# Swapping side chains on a minibinder for a YbaB/EbfC protein

The target is a bacterial nucleoid-associated protein of the YbaB/EbfC family.

Target sequence: MRKFRQATHNKIKTLHFKNNPKKYMFNKIKTIKDARKQAKGLQNALSDVTAEGSGGSGGAVRITIDGNQRVLAVLIDDRALHADKSKLEDAVKDAVNDAIKNVQRKAVMKMKDLGGMDAFKGLGL

Starting binder: MSESERRRMIRTMYRFIRLVDLAARAVDEEDEDEEDEDDGNGEVIEIFLREIRRSARPILRAA

A model of the two together, with the target as the first chain:
């Protein structure tokens, strides 16, 4: 009898799904595919956002990334190559973190310009 | 917007994009196997939808 109360609650969910199993799954798939279109639009907009970060003495390491965090370019000045290994590693780390910070600021501004919150409301989420 | 709020918003946006892409890939594979109506696949889709909704909530509430 104790299982009956828990099974009754689960049975109601199960009966609802079984009444229209293919339509229920199709609506879920459609919802996911609609969300994919919005996410692809966001990805495309973020790809238009790029920023450069720098690190090391005199900005000897420069890294360009886009709003989807893809690295587009890495430029290392010869003077960074004369530094010891740990200083070069620090310069690269600083350039990456600086690029990420800069692109994130631009990406947030891009989202605000596109009315990004309203776009997510259209997903039925 | 503070640096921490900006970082959180960005992280939420990337998580949303990755979750939706993963869910869409799973759905595309299921469409190719129409004869295979596995309840296990339906449970995975429900988990993706739940996580997508969780990812979108902070974005929708951001002022």
């Amino acid at each position: 009898m104790r299982k009956f109360r828990q099974a009754t609650h689960n049975k109601i969910k199960t009966l609802h799904f079984k009444n229209n199993p293919k339509k229920y799954m199709f609506n879920k798939i459609k919802t996911i595919k609609d969300a994919r279109k919005q996410a692809k639009g966001l990805q495309n907009a973020l790809s238009d956002v790029t920023a450069e970060g720098s690190g090391g003495s005199g900005g000897a390491v420069r890294i360009t990334i886009d709003g989807n965090q893809r690295v587009l370019a890495v430029l290392i000045d010869d003077r960074a190559l004369h530094a010891d290994k740990s200083k070069l590693e620090d310069a690269v780390k600083d350039a990456v973190n600086d690029a990420i910070k800069n692109v994130q600021r631009k990406a947030v501004m891009k989202m605000k310009d596109l009315g990004g919150m309203d776009a997510f409301k259209g997903l039925g989420l | 917007m503070s640096e921490s709020e900006r970082r959180r918003m960005i992280r939420t946006m990337y998580r949303f994009i990755r979750l939706v892409d993963l869910a869409a890939r799973a759905v595309d594979e299921e469409d190719e196997d129409e004869e295979d109506e596995d309840d296990g696949n339906g449970e995975v889709i429900e988990i993706f939808l739940r996580e997508i909704r969780r990812s979108a909530r902070p974005i929708l509430r951001a002022a």

All structures and binding outcomes here are computed predictions, untested by experiment.

## E3Q + I52T

With E3Q + I52T, predicted binding is reduced. In the starting binder, Glu3 grazes the target's Lys101 and Ile52 its Leu125. The swaps remove a charge and some nonpolar surface, but the candidate has no reliable pose to show which matters.

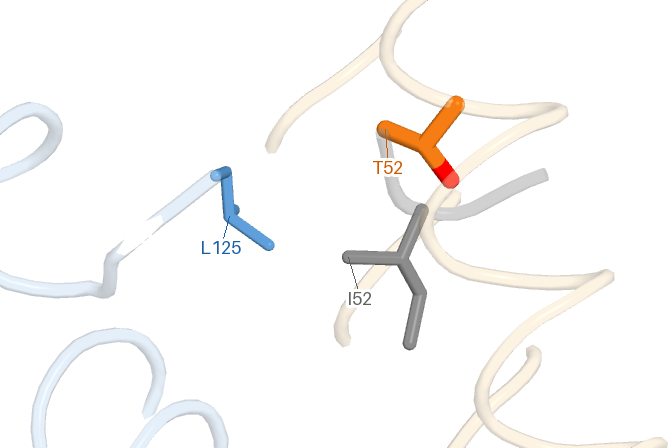
I52T near Leu125, overlaid on the parent's pose, with the old side chain gray, the new one orange and target residues blue. Only one of the repeated predictions is pictured each time, with dashes for its possible hydrogen bonds; the discussion ignores those that don't recur across predictions.

## I59E + A62V

The pair I59E + A62V is predicted to be deleterious. Binder Ile59 rests on the target's Met117 and Phe120, while Ala62 just reaches Met117. No dependable pose emerges, though placing glutamate's charge against that greasy patch is a plausible cause.

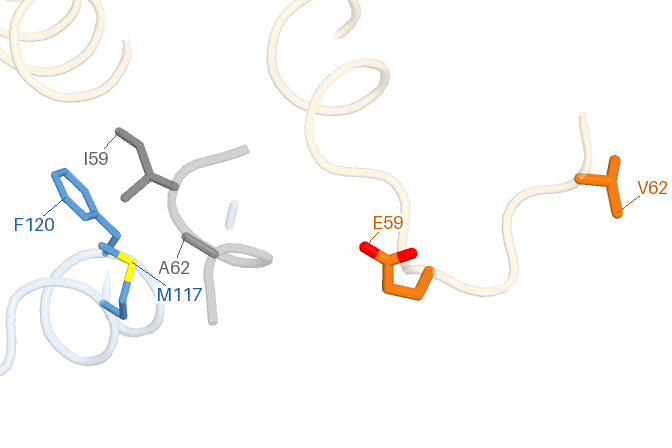
I59E + A62V overlaid on the parent's pose, beside target Met117 and Phe120.

## Y14L + E46D

For Y14L + E46D, predicted binding is greatly improved. Binder Tyr14 hydrogen-bonds to the backbone of target Gly67 and leans on Gln69. Leucine gives up that bond and nestles against Asn68 and Gln69. On the binder's second helix, the shorter Asp46 keeps glutamate's salt bridge to target Lys28.

Binder Arg53 also moves away from Lys28, possibly easing repulsion. Neither swap can take sole credit, and both enter the parent sequence.

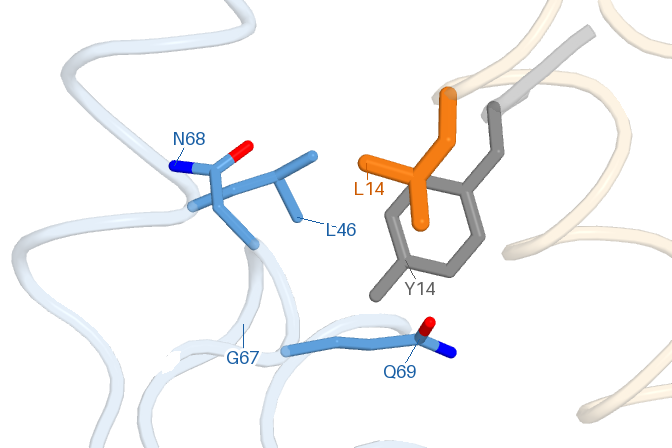
Y14L beside target Leu46, Gly67, Asn68 and Gln69.

## R7F + L49K

R7F + L49K is predicted to be severely damaging. The parent's Arg7 lies against target Gln104, and its Leu49 against Lys28, Thr31 and Ile32. The candidate cannot be placed with confidence. A lysine at 49 would plausibly spoil nonpolar packing and repel Lys28, although Phe7 may contribute.

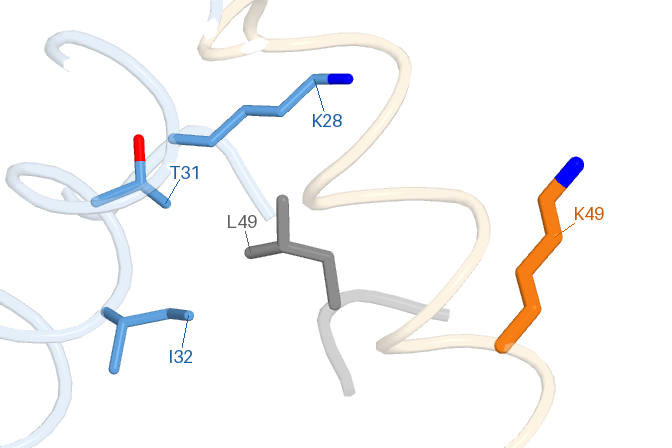
L49K overlaid on the parent's pose, with target Lys28, Thr31 and Ile32.

## M9L + I10V + E37V

The predicted effect of M9L + I10V + E37V is positive. Binder Met9 has no stable partner, whereas Leu9 meets the target's hydrophobic Val108 and Met111. Shortening Ile10 to valine keeps target Gln104 but lets go of Ala107 and Val108. In the binder's loop, Val37 brushes target Lys22, where glutamate made no lasting contact.

Leu9 may be taking over nonpolar packing from its neighbor, but no swap is tested alone. All three are carried forward.

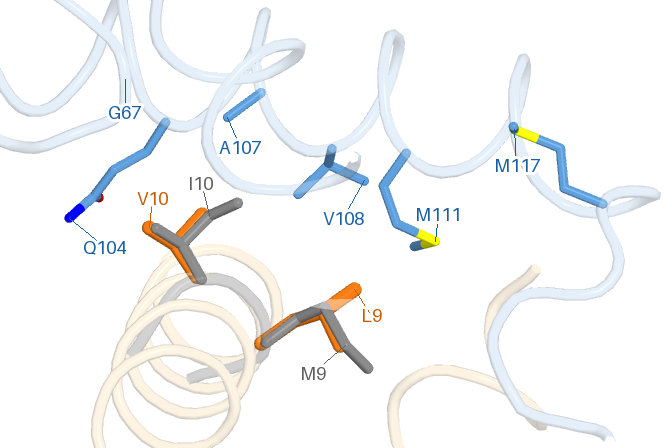
I10V + M9L near target Gln104, Ala107, Val108 and Met111.

## E3Y + A56T

E3Y + A56T ranks worse than the parent sequence. Binder Tyr3 touches target Lys101 as glutamate did, but without the complementary charge. Ala56 sits against target Phe120, while threonine only skims Phe120 and Leu125, perhaps because its hydroxyl suits them poorly. The binder's Ile52 and Arg53 also lose hold of target Leu123.

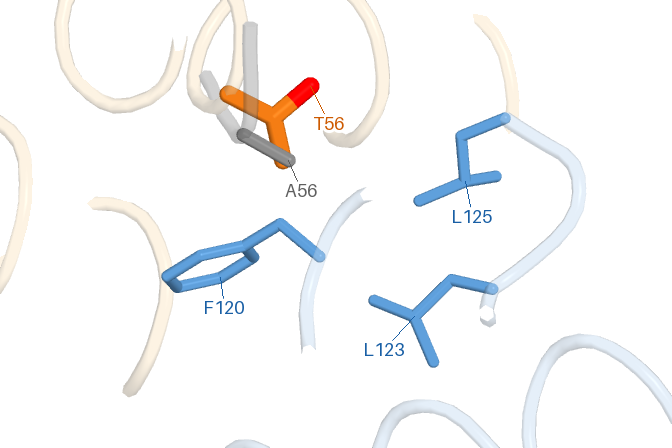
A56T with target Phe120, Leu123 and Leu125.

## V20A + A56V

Combining V20A + A56V is predicted to be beneficial. Binder Val20 touches target Ala35, Arg36 and Ala39, and alanine retains only Ala35. Meanwhile, Val56 keeps target Phe120 and adds Leu125, and binder Phe16 gains target Gln38.

Valine is about threonine's size, so the contrast with the previous candidate suggests that position 56 prefers a nonpolar group, though the accompanying swaps differ. Both changes join the parent sequence.

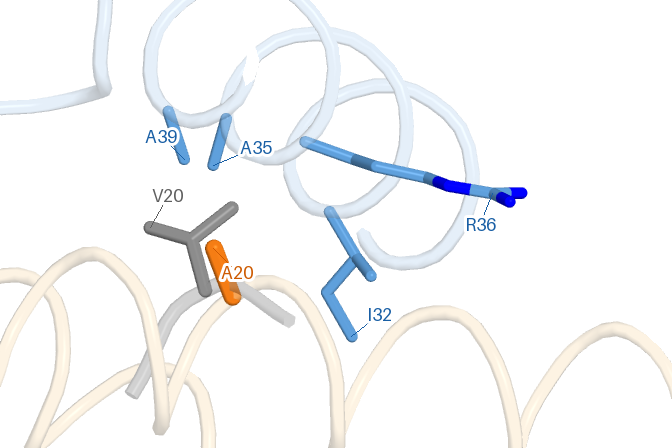
V20A facing target Ile32, Ala35, Arg36 and Ala39.

## I17V + V56N

With I17V + V56N, predicted binding is sharply reduced. Binder Val17 preserves isoleucine's contacts with target Ala39, Leu42 and Gln43. Asn56, however, loses Phe120 and Leu125, and the binder shifts, bringing its Leu9 and Met13 onto target Phe120. A polar amide at that hydrophobic patch is the likelier culprit.

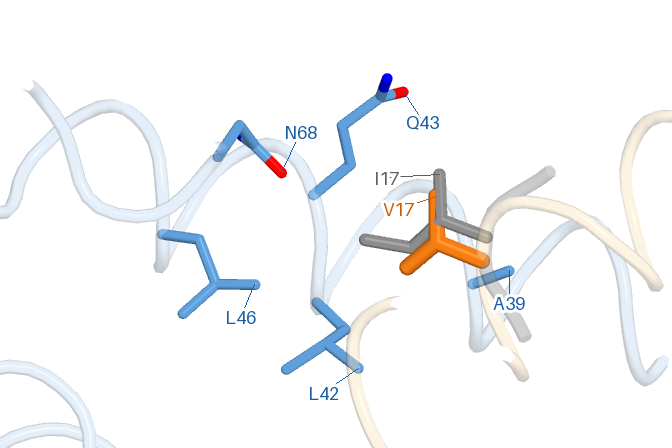
I17V beside target Ala39, Leu42 and Gln43.

## T12A + E34G

T12A + E34G is predicted to be neutral. Neither binder position, 12 in the first helix or 34 in the loop, engages the target steadily before or after, which may explain the tolerance. The parent sequence stays.

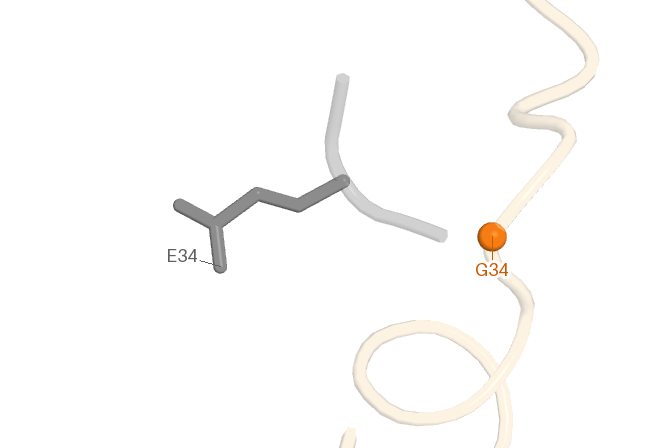
E34G, with the parent overlaid on the new pose and no target residue near enough to draw.

## G42N + I45M

After G42N + I45M, predicted binding is essentially unchanged. Binder Gly42 hardly reaches target Met25 and Lys28, while asparagine hydrogen-bonds to Lys28. Met45 keeps isoleucine's contacts with Met25 and Lys28 and extends to Ile29 and Ile32. These additions bring no evident benefit, and neither swap is kept.

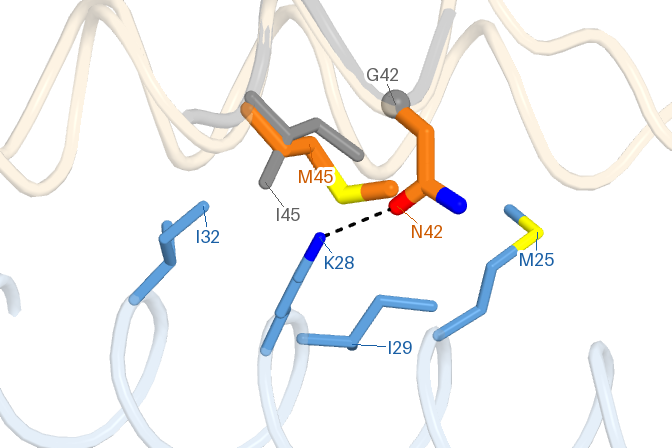
I45M + G42N near target Met25, Lys28, Ile29 and Ile32, with the parent overlaid on the new pose.

## E3P + E43G + I45M

The trio E3P + E43G + I45M ranks far worse. Binder Pro3 loses glutamate's contact with target Lys101, and position 43 has no steady partner either way. Met45 now touches only target Ile32, leaving Met25 and Lys28.

Since I45M was tolerated alongside G42N, suspicion falls on the other swaps. Each removes a negative charge near a lysine-rich target, and both proline and glycine can destabilize helices.

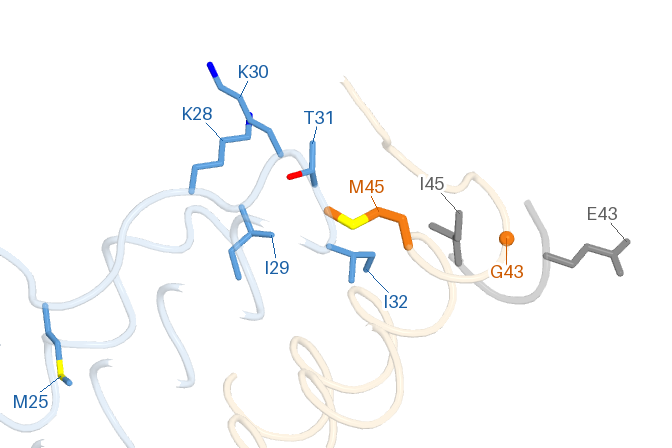
I45M + E43G near target Met25, Lys28 and Ile32.

## D21E + I52L

The predicted effect of D21E + I52L is strongly negative. Binder position 21 makes no lasting target contact with either acid. Leu52 trades isoleucine's partner, target Ala35, for Leu125, and binder Ile59 loses target Met111. Side-chain branching may matter, but these modest changes do not explain so large a drop.

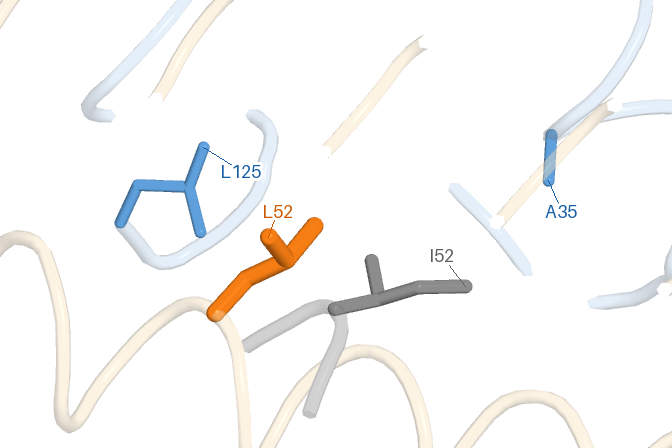
I52L with target Ala35 and Leu125.

## A24Y + L60E

A24Y + L60E is predicted to be highly deleterious. Binder Tyr24 keeps alanine's contact with target Arg36 and adds Lys33. Glu60 abandons Met117 and Phe120, which leucine covered, and the binder slides into a different pose. Charge at this nonpolar patch is again a reasonable suspect, though tyrosine's bulk could also force the shift.

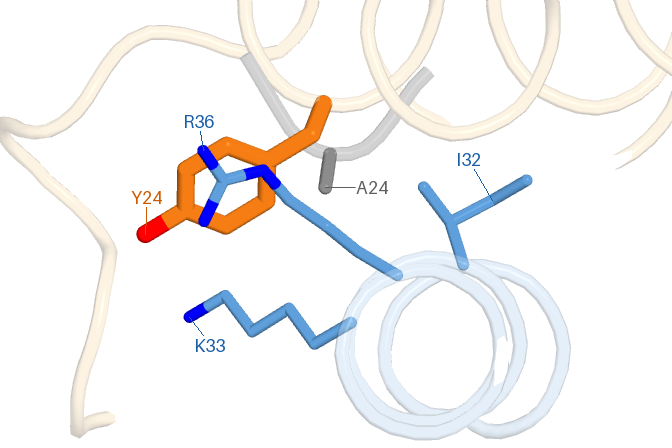
A24Y beside target Ile32, Lys33 and Arg36.

## E3K + D46S

E3K + D46S leaves predicted binding much reduced. In the parent sequence, Glu3 lies against target Lys101 and Asp46 pairs with Lys28. The candidate has no trustworthy pose, but the chemistry suggests two problems: Lys3 would face a like charge, and serine cannot form a salt bridge.

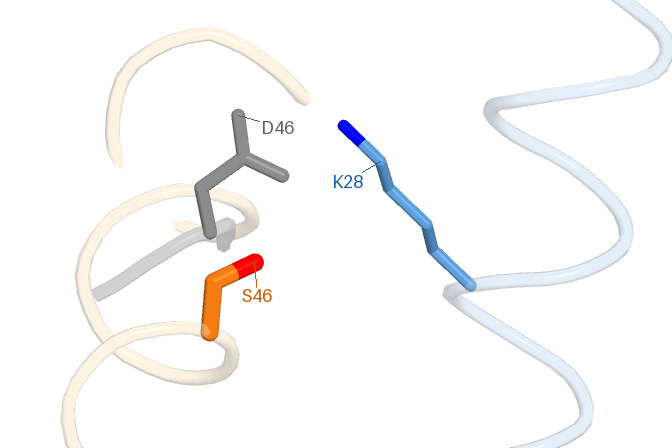
D46S overlaid on the parent's pose, next to target Lys28.

## T12A + R53K + R61Y

T12A + R53K + R61Y is predicted to be tolerated, ranking about level with the parent sequence. Binder Lys53 rests on target Leu125 as arginine did, probably through its similar hydrocarbon stem. Positions 12 and 61 still lack steady target partners. None of the swaps is adopted.

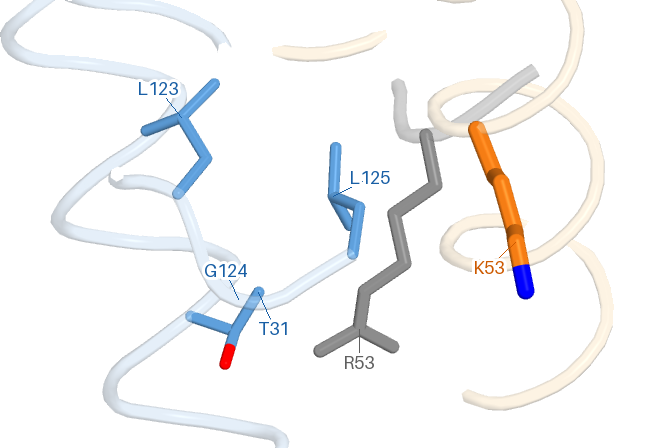
R53K near target Thr31, Leu123, Gly124 and Leu125.

## L14V + F16Q + L60F

With L14V + F16Q + L60F, the candidate ranks far worse. The parent's Phe16 sits among target Ala35, Gln38, Ala39, Leu42, Phe120 and Leu123. Its Leu14 touches Gln69, and its Leu60 covers Met117 and Phe120. No convincing pose remains. Replacing the central aromatic ring with a polar amide seems the most likely cause, without clearing the other swaps.

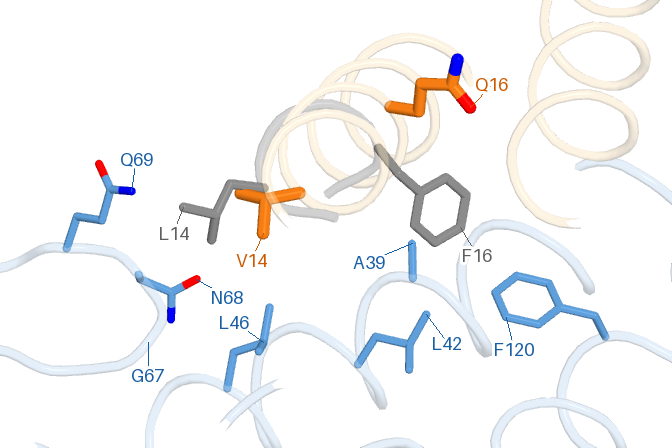
F16Q + L14V with target Ala39, Leu42, Gln69 and Phe120.

## What this target wants from a binder

The best design combines Y14L + E46D, M9L + I10V + E37V and V20A + A56V. It ranks far better than the start, with a confidently predicted interface.

Final binder: MSESERRRLVRTMLRFIRLADLAARAVDEEDEDEEDVDDGNGEVIDIFLREIRRSVRPILRAA

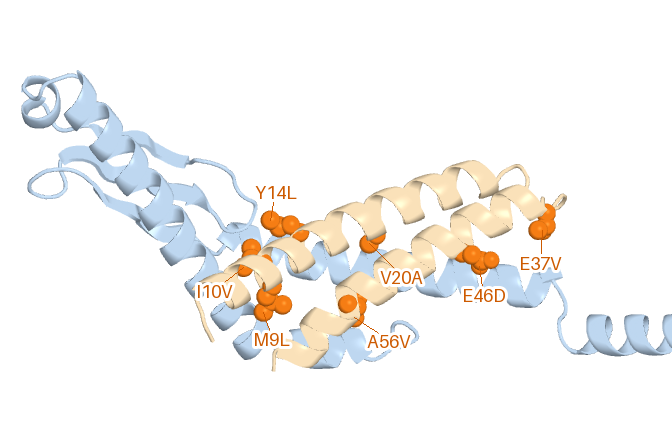
The final complex, with the target pale blue, the binder pale orange and side chains changed from the start as orange spheres.

The predictions favor a largely hydrophobic face across both binder helices. On the first, aromatic Phe16 and nonpolar Met13 and Ile17 cover the region around target Ala39 and Leu42. Leu9 meets target Val108, Leu14 meets Gln69, and small alanines at 20 and 24 face Ala35 and Arg36.

On the second helix, the favored design sets Leu49 against target Ile32, Ile52 against Ala35, and Val56, Ile59 and Leu60 around Phe120. It also places acids beside the target's basic residues: Asp46 with Lys28, Asp28 with Arg36, and Glu3 near Lys101. Binder positions 12, 34 and 61 appear more forgiving.

The predictions disfavor polar or charged replacements at binder positions 16, 49, 56, 59 and 60, along with loss of the acids at 3 and 46. Even leucine at 52 warrants caution. Because every candidate combines swaps, each of these single-position preferences remains an inference.